Designing a minibinder against an OmpA family protein

The target is an OmpA family protein from Gammaproteobacteria: MRNALYLIGLLAILMLGGCQSTPPAGLTPEQVAMLKAQGFVWTEEGWEFGLQGKVLFETDSEQLSSDSQQLITRITRALTSVGIDDIILEGHTDDQGRPAYNEQLSQRRAQTVADAMIGNGMPEHAIQIRAMGQRKPIASNETATGRSENRRVVIIVGAP

The starting minibinder is: MELSEDIRNFLKGQGEKSAKLKEVVKFELAGIPGEVKIYETDNGKEIAEVTLLKKGIKNTFVMPEENLVDFLQDFKKEELKKQ

The two are predicted to dock like this:
Amino acid sequence: MRNALYLIGLLAILMLGGCQSTPPAGLTPEQVAMLKAQGFVWTEEGWEFGLQGKVLFETDSEQLSSDSQQLITRITRALTSVGIDDIILEGHTDDQGRPAYNEQLSQRRAQTVADAMIGNGMPEHAIQIRAMGQRKPIASNETATGRSENRRVVIIVGAP
Amino acid sequence: MELSEDIRNFLKGQGEKSAKLKEVVKFELAGIPGEVKIYETDNGKEIAEVTLLKKGIKNTFVMPEENLVDFLQDFKKEELKKQ
Repeated sequence: MRNALYLIGLLAILMLGGCQSTPPAGLTPEQVAMLKAQGFVWTEEGWEFGLQGKVLFETDSEQLSSDSQQLITRITRALTSVGIDDIILEGHTDDQGRPAYNEQLSQRRAQTVADAMIGNGMPEHAIQIRAMGQRKPIASNETATGRSENRRVVIIVGAP
Repeated sequence: MELSEDIRNFLKGQGEKSAKLKEVVKFELAGIPGEVKIYETDNGKEIAEVTLLKKGIKNTFVMPEENLVDFLQDFKKEELKKQ
């Protein structure tokens, strides 16, 4: 009788331990491996991939370049292949022009990337847009090179 | 109440550490559902967080409260041009 109660209690612990796995609080190891393979970099904001405006768009256009369309297709398919369904697109500008105009411009740039991702199979509900305008520079706005670096769209996965 | 990452980033650029939610207003702009959250910083400044659900995509904007009306009017004008 005592041995049977001990054995039942031990089996219950083993069964609970074997069946009790904590759901992932964040990304799975497979998802992380895919992000790394695609060139995402871990930051305080999450896994980031930057799309610079001079590469992203045709000259003087809001239309995606051919190279950018291929890149977005590759990234989108990689993300969906591992079940990533919660991404943020951050649009950014340089400091040229009015802040309110730049908020809207950053939304339009992020939207163009979003539309391409949707066209490649990303669900609409998987995407959020943050229109950052000029508020988060990554380079000096005092140089043409720095302004070009600030004109970007960033893909963020697994924001903390 | 936890601040969104966009609000936290805005506060950093202003030299502020925290803000408190003061008001939430729901609206529709050119057929697009939206919500404005007004925050007040420790220094008494007001910040607007605008969320617009455009074609199933959540769009977030952050600005000083005094810029809110001009932003919404400009956004409405741009959306109506597409009709």

All structures and binding changes here are computed by a model, not measured.

The first candidate makes the binder mutations Asn9→Met + Gly13→Glu + Asn59→Thr. In the first helix, Asn9 only grazes the target and Gly13 has no lasting contact, while Asn59, on the fourth strand, hydrogen-bonds to target Gln107. The trio is predicted to bind better and becomes the baseline. Met9 rests on target Arg130, Glu13 forms a salt bridge with Arg135, and Thr59 stays against Gln107 and Ile129 without the hydrogen bond. Binder Asp6 switches its salt bridge from Arg135 to Arg130, so the gain may come from giving each arginine an acidic partner.

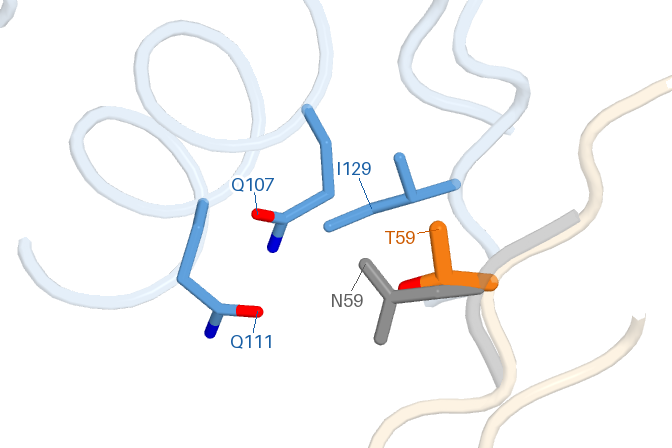
Asn59→Thr, with the old side chain in gray, the new one in orange, and target Gln107, Gln111 and Ile129 in blue. Throughout, dashed lines are the polar contacts of just the one model drawn; only those that persist from model to model count as bonds in the text.

Next comes Gly56→Ser + Phe71→Ile + Asp74→His. Gly56 is a loop residue with little contact; on the second helix, Phe71 lies against target Glu103 and Gln104, and Asp74 pairs with Arg98. The calculation disfavors this set. Ile71 shifts to target Ala100 and Glu103, His74 trades the charge pair for packing, and binder Lys55 loses its salt bridge to target Asp115. Any of these could contribute.

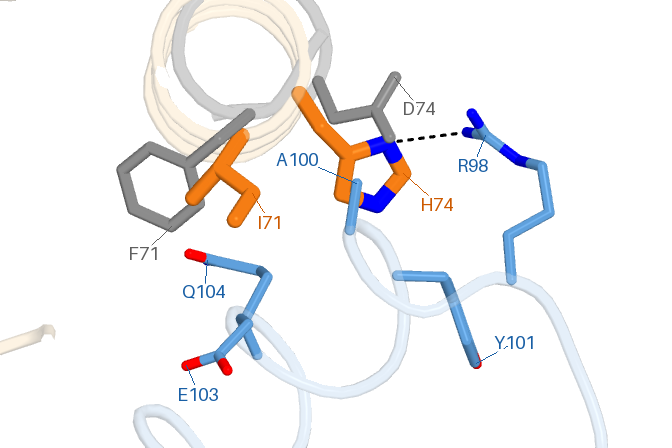
Asp74→His + Phe71→Ile beside target Arg98, Ala100, Tyr101, Glu103 and Gln104.

Lys55→Ile + Ile57→Lys exchanges a loop lysine, paired with target Asp115, and a strand isoleucine that sits on target Ile127 and Ile129. The swap is predicted to be severely damaging, and no reliable bound arrangement emerges. Removing a salt bridge while pushing a charge into a hydrophobic patch is a plausible cause.

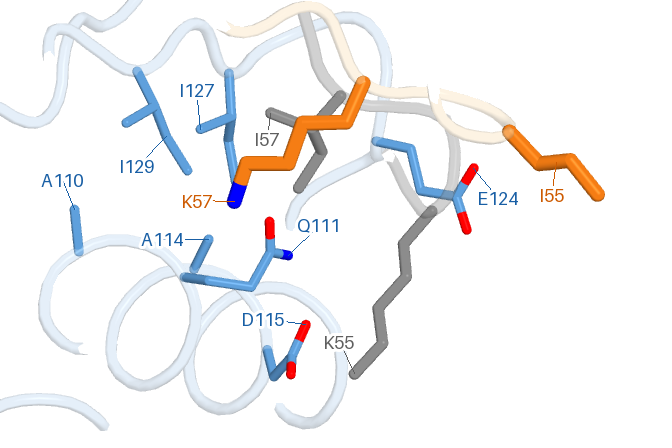
Ile57→Lys + Lys55→Ile laid onto the baseline pose, near target Asp115, Ile127 and Ile129.

In Phe71→His + Glu78→Tyr, the outgoing phenylalanine contacts target Glu103 and Gln104, and the glutamate brushes Arg108. The pair is predicted to be tolerated, with no clear gain, so the baseline stands. His71 hydrogen-bonds to both former partners, while Tyr78 hydrogen-bonds to target Glu62 and leans on Arg108. Surface hydrogen bonds compete with water, which may limit their value.

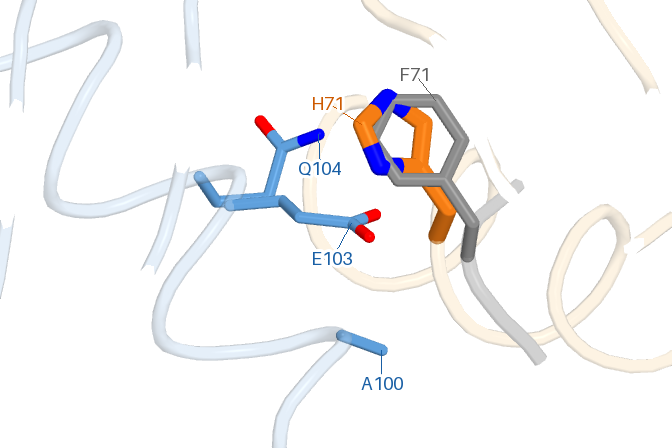
Phe71→His with target Ala100, Glu103 and Gln104.

Ile57→Val + Val62→Tyr alters the fourth strand, where Ile57 meets target Ile127 and Ile129 and Val62 skims Glu103 and Arg135. This candidate is predicted to bind far worse. Both positions keep their partners, though binder Phe71 loses contact with target Glu103. Valine may fill the patch less well, but the contacts do not explain so large a drop.

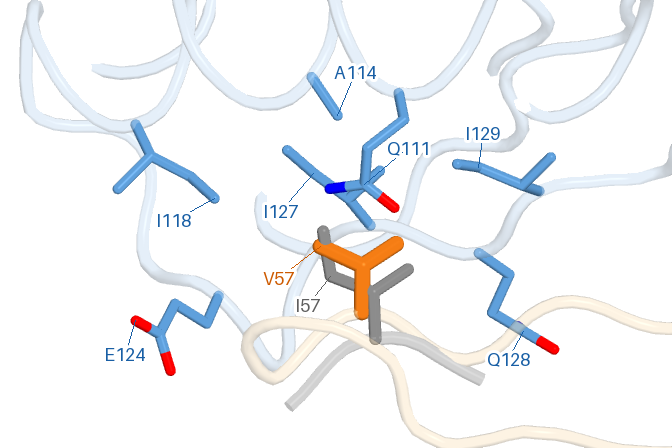
Ile57→Val among target Ala114, Ile118, Ile127 and Ile129.

Asp70→His + Phe71→His replaces an aspartate lightly touching target Ala100 and the ring against Glu103 and Gln104. It is strongly disfavored by the calculation. His71 again makes its hydrogen bonds, and His70 hovers near target Arg98. Since His71 is tolerated alongside Tyr78, suspicion falls on removing a negative charge near that arginine.

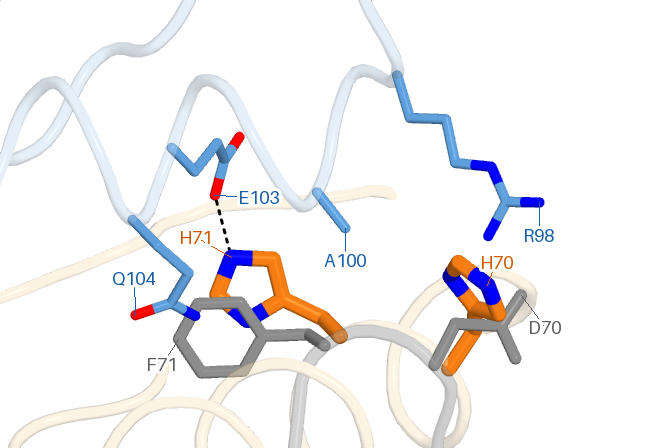
Phe71→His + Asp70→His beside target Arg98, Ala100, Glu103 and Gln104.

Met9→Leu + Ile57→Lys + Phe61→Arg changes three packing residues: Met9 on target Arg130, Ile57 on Ile127 and Ile129, and Phe61 on Glu103, Gln107 and Ala131. Predicted binding is far worse, and the model cannot place the binder with confidence. Both candidates carrying Lys57 end this way, suggesting that the patch rejects charge, although neither isolates that mutation.

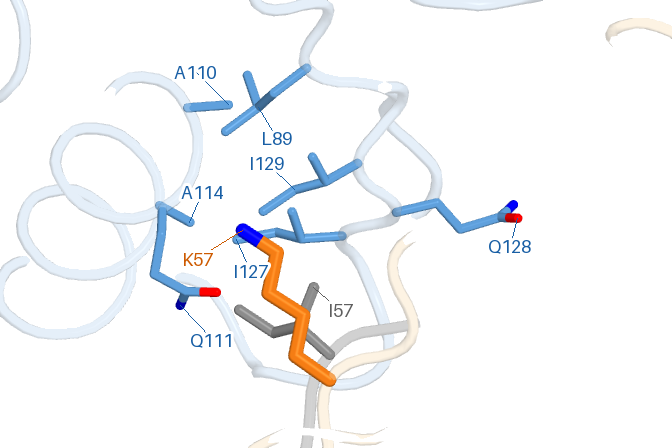
Ile57→Lys laid onto the baseline pose, near target Ala114, Ile127 and Ile129.

Glu13→Asp + Asp74→Gly acts on the acids paired with target Arg135 and Arg98, respectively. The combination is predicted to be damaging. Neither salt bridge survives. Aspartate probably falls short of Arg135, and glycine, which has no side chain to offer, may also loosen the second helix.

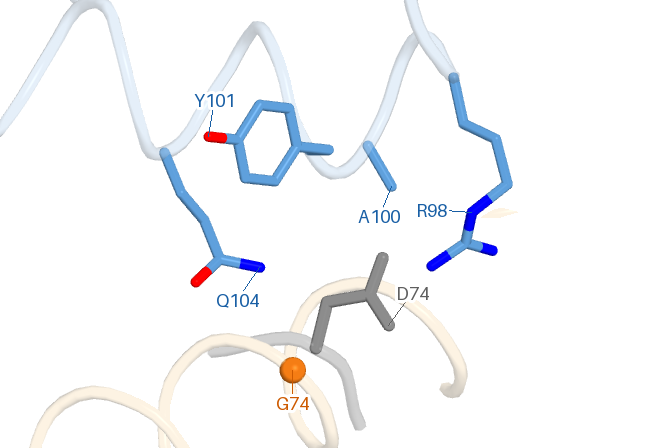
Asp74→Gly with target Arg98, Ala100, Tyr101 and Gln104.

With Phe10→Val + Asp74→Ala, the residues replaced are a ring lying on target Arg135 and the acid paired with Arg98. The calculation heavily disfavors the result. Val10 scarcely reaches Arg135, Ala74 only brushes Gln104, and binder Glu13 and Lys55 lose their salt bridges. The ring may help hold the arginine where Glu13 can reach it.

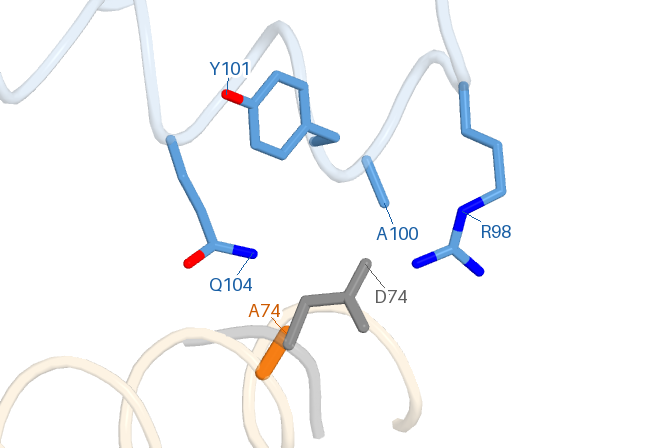
Asp74→Ala facing target Arg98, Ala100, Tyr101 and Gln104.

Thr59→Ile + Thr60→Gln returns to the fourth strand, where Thr59 touches target Gln107 and Ile129, and Thr60 makes backbone hydrogen bonds with Ile129 and Ala131. The candidate is predicted to bind worse. Those contacts persist, but binder Lys55 parts from target Asp115, perhaps because the larger side chains nudge the strand and its loop.

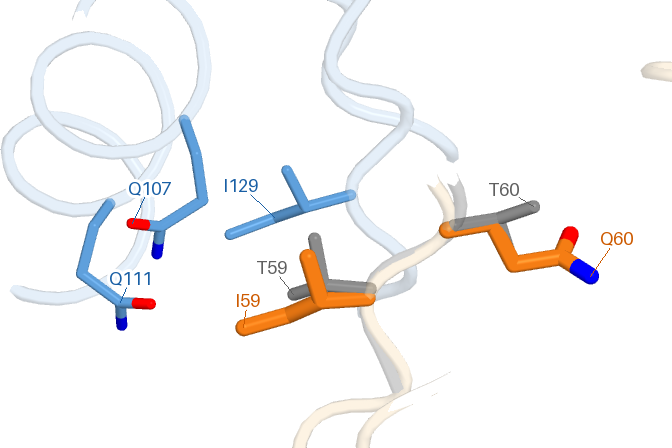
Thr60→Gln + Thr59→Ile beside target Gln107, Gln111 and Ile129.

Phe61→Tyr + Asp74→Ala adds a hydroxyl to the ring against target Glu103, Gln107 and Ala131, and replaces the partner of Arg98. This pair is disfavored by the calculation. Tyr61 keeps the same neighbors, while Ala74 makes no stable contact. Losing a polar side chain at 74 is a possible cause, though the hydroxyl could also matter.

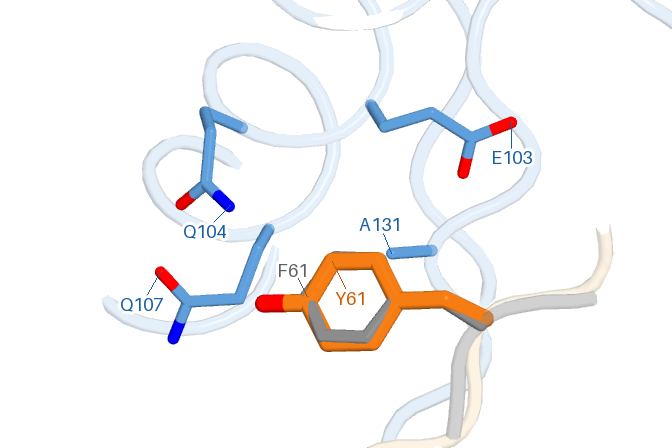
Phe61→Tyr with target Glu103, Gln104, Gln107 and Ala131.

Lys54→Val + Asp74→Asn changes a third-strand lysine that grazes target Gln107 and Gln111, along with the aspartate bridging to Arg98. It is predicted to bind far better and becomes the baseline. Asn74 hydrogen-bonds to target Gln104, while binder Asp70 now settles on target Ala100 and pairs with Arg98. A salt bridge from 74 is thus dispensable, and a small polar residue may suffice. Val54 gains no contacts but may steady its strand, so the credit cannot be divided.

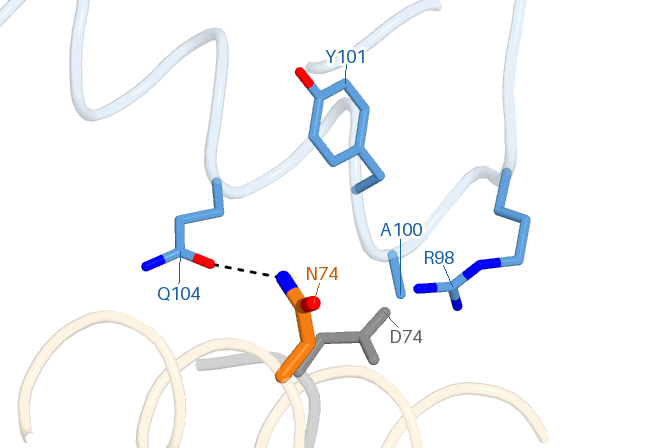
Asp74→Asn beside target Arg98, Ala100, Tyr101 and Gln104.

Phe10→Tyr + Asp70→Glu modifies the ring on target Arg135 and the acid at Arg98 and Ala100. The pair is predicted to be advantageous and is carried forward. Tyr10 stays on Arg135, and Glu70 both pairs with Arg98 and lies along it, probably thanks to its extra length. Binder Phe71 and Phe75 gain contacts with target Gln104 and Gln107, respectively, though Asn74 loses its hydrogen bond.

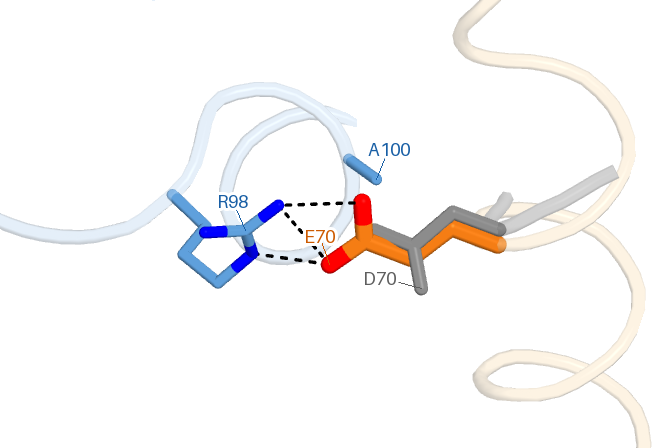
Asp70→Glu with target Arg98 and Ala100.

In Met9→Glu + Val24→Pro, the methionine rests on target Arg130, and the valine, on the first strand, has no regular target contact. Binding is predicted to worsen. Glu9 forms salt bridges with target Arg130 and Lys136 but also approaches Glu45 and Glu90, and binder Lys12 loses its pairing with target Glu44. Repulsion may cancel the gains, and proline may distort the strand.

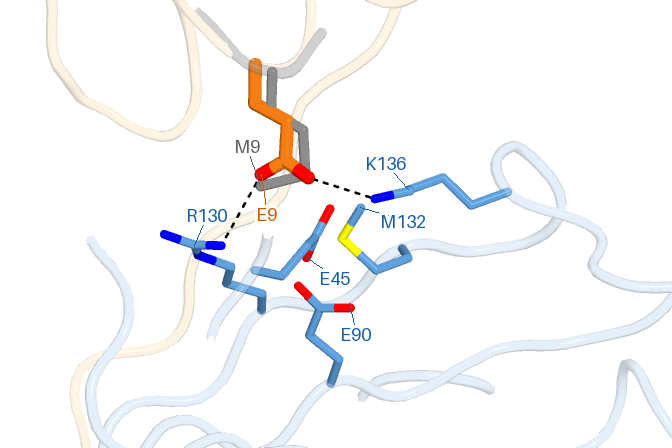
Met9→Glu among target Glu45, Glu90, Arg130, Met132 and Lys136.

Asp6→Glu + Thr60→Ile + Gln73→Glu involves the acid paired with target Arg130, the backbone partner of Ile129 and Ala131, and a helix residue without a consistent contact. The calculation is about neutral, leaving the baseline unchanged. Glu6 keeps the salt bridge, Ile60 keeps the backbone bonds, and Glu73 stays clear, which likely explains the tolerance.

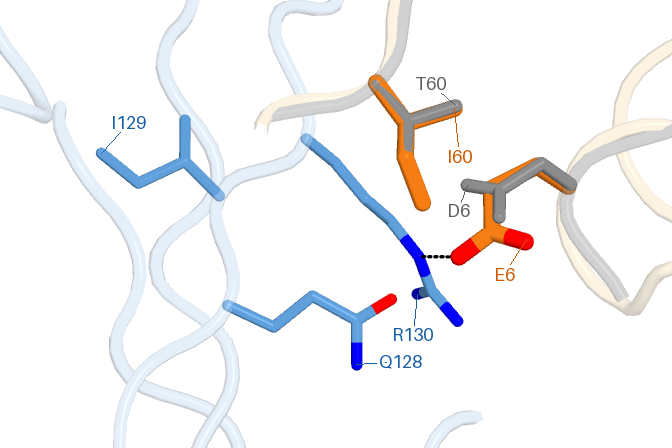
Thr60→Ile + Asp6→Glu beside target Gln128, Ile129 and Arg130.

Met9→Tyr + Val54→Gln replaces the methionine on target Arg130 and the valine near Gln107 and Gln111. The change is predicted to be highly damaging. Tyr9 lies on target Lys136 instead, Gln54 remains peripheral, and binder Ile57, Glu70 and Phe75 each lose some packing. The ring may fit poorly, or the third strand may depend on valine.

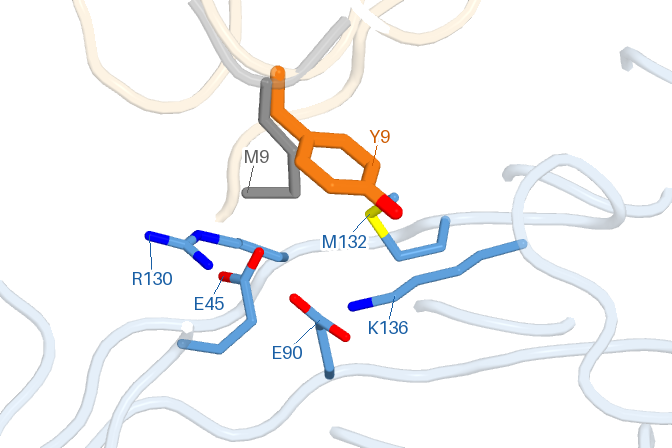
Met9→Tyr among target Glu45, Glu90, Arg130, Met132 and Lys136.

Thr59→Ser + Thr60→Ile revisits the threonines, one against target Gln107 and Ile129, the other backbone-bonded to Ile129 and Ala131. Predicted binding is about the same, and the baseline is kept. Ser59 adds a hydrogen bond to Gln107 and Ile60 preserves the strand pairing, while packing lost by binder Asp6 and Phe75 may offset any gain.

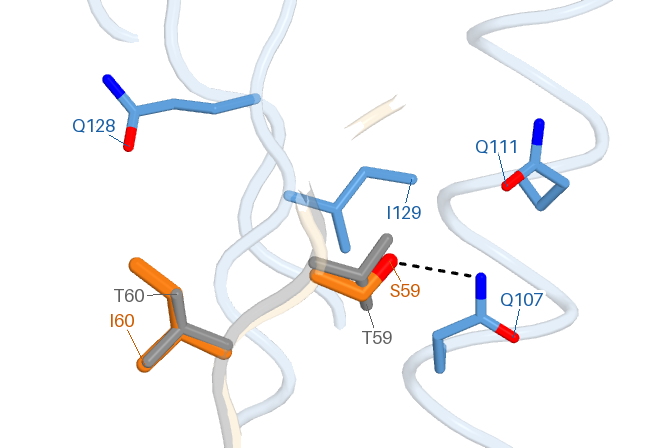
Thr60→Ile + Thr59→Ser with target Gln107, Gln111, Gln128 and Ile129.

Glu13→Lys + Glu70→Asp changes the glutamates paired with target Arg135 and Arg98. The calculation strongly disfavors it. Lys13 hydrogen-bonds to the backbone of Arg135 in place of the salt bridge, and Asp70 keeps its charge pair but loses its packing. A positive charge beside target Arg135 and Lys136 is probably costly, and the shorter acid may add to the loss.

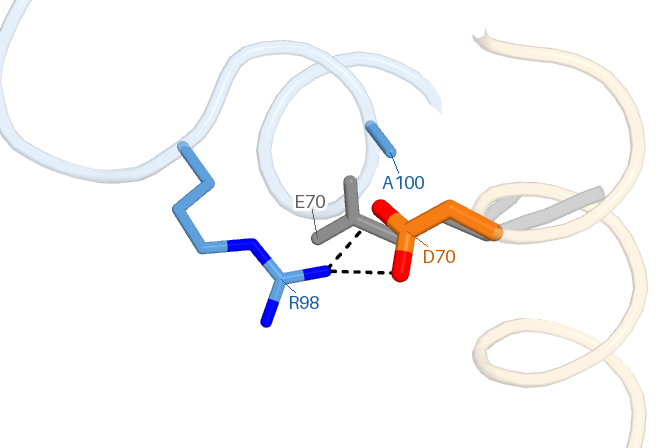
Glu70→Asp with target Arg98 and Ala100.

The best design overall carries Asn9→Met + Phe10→Tyr + Gly13→Glu + Lys54→Val + Asn59→Thr + Asp70→Glu + Asp74→Asn and is predicted to bind far better than the start. Its sequence is: MELSEDIRMYLKEQGEKSAKLKEVVKFELAGIPGEVKIYETDNGKEIAEVTLLVKGIKTTFVMPEENLVEFLQNFKKEELKKQ

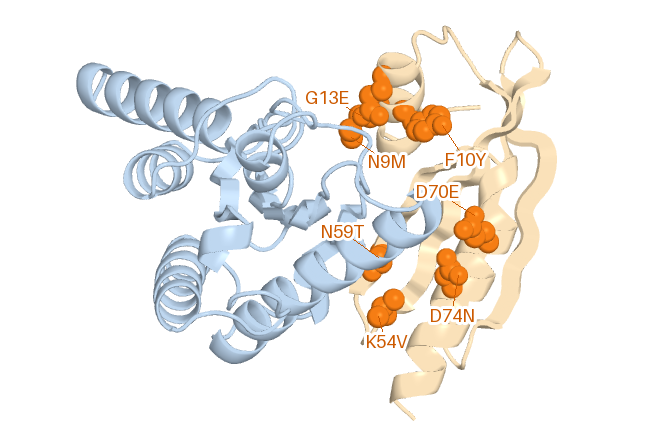
The final complex, with the target in pale blue, the binder in pale orange, and side chains that differ from the start as orange spheres.

Against this target, the predictions favor a binder strand whose residues 58 and 60 pair backbone to backbone with target Ile129 and Ala131. Along it they favor isoleucine at 57 for the hydrophobic patch, a small hydroxyl-bearing residue at 59 and phenylalanine at 61, with the binder's Phe71 and Phe75 covering the neighboring target helix.

Around that core, they favor acids at binder positions 6, 13 and 70 for target Arg130, Arg135 and Arg98, preferably glutamate at the latter two, and lysines at 12 and 55 for target Glu44 and Asp115. Methionine at 9 and an aromatic ring at 10 lie against the arginines, and valine at 54 with asparagine at 74 is favored as a pair. Because mutations always come in groups, individual verdicts are inferences, but the predictions argue against lysine at 57 or 13, glutamate or tyrosine at 9, a small residue at 10, and stripping 74 down to alanine or glycine.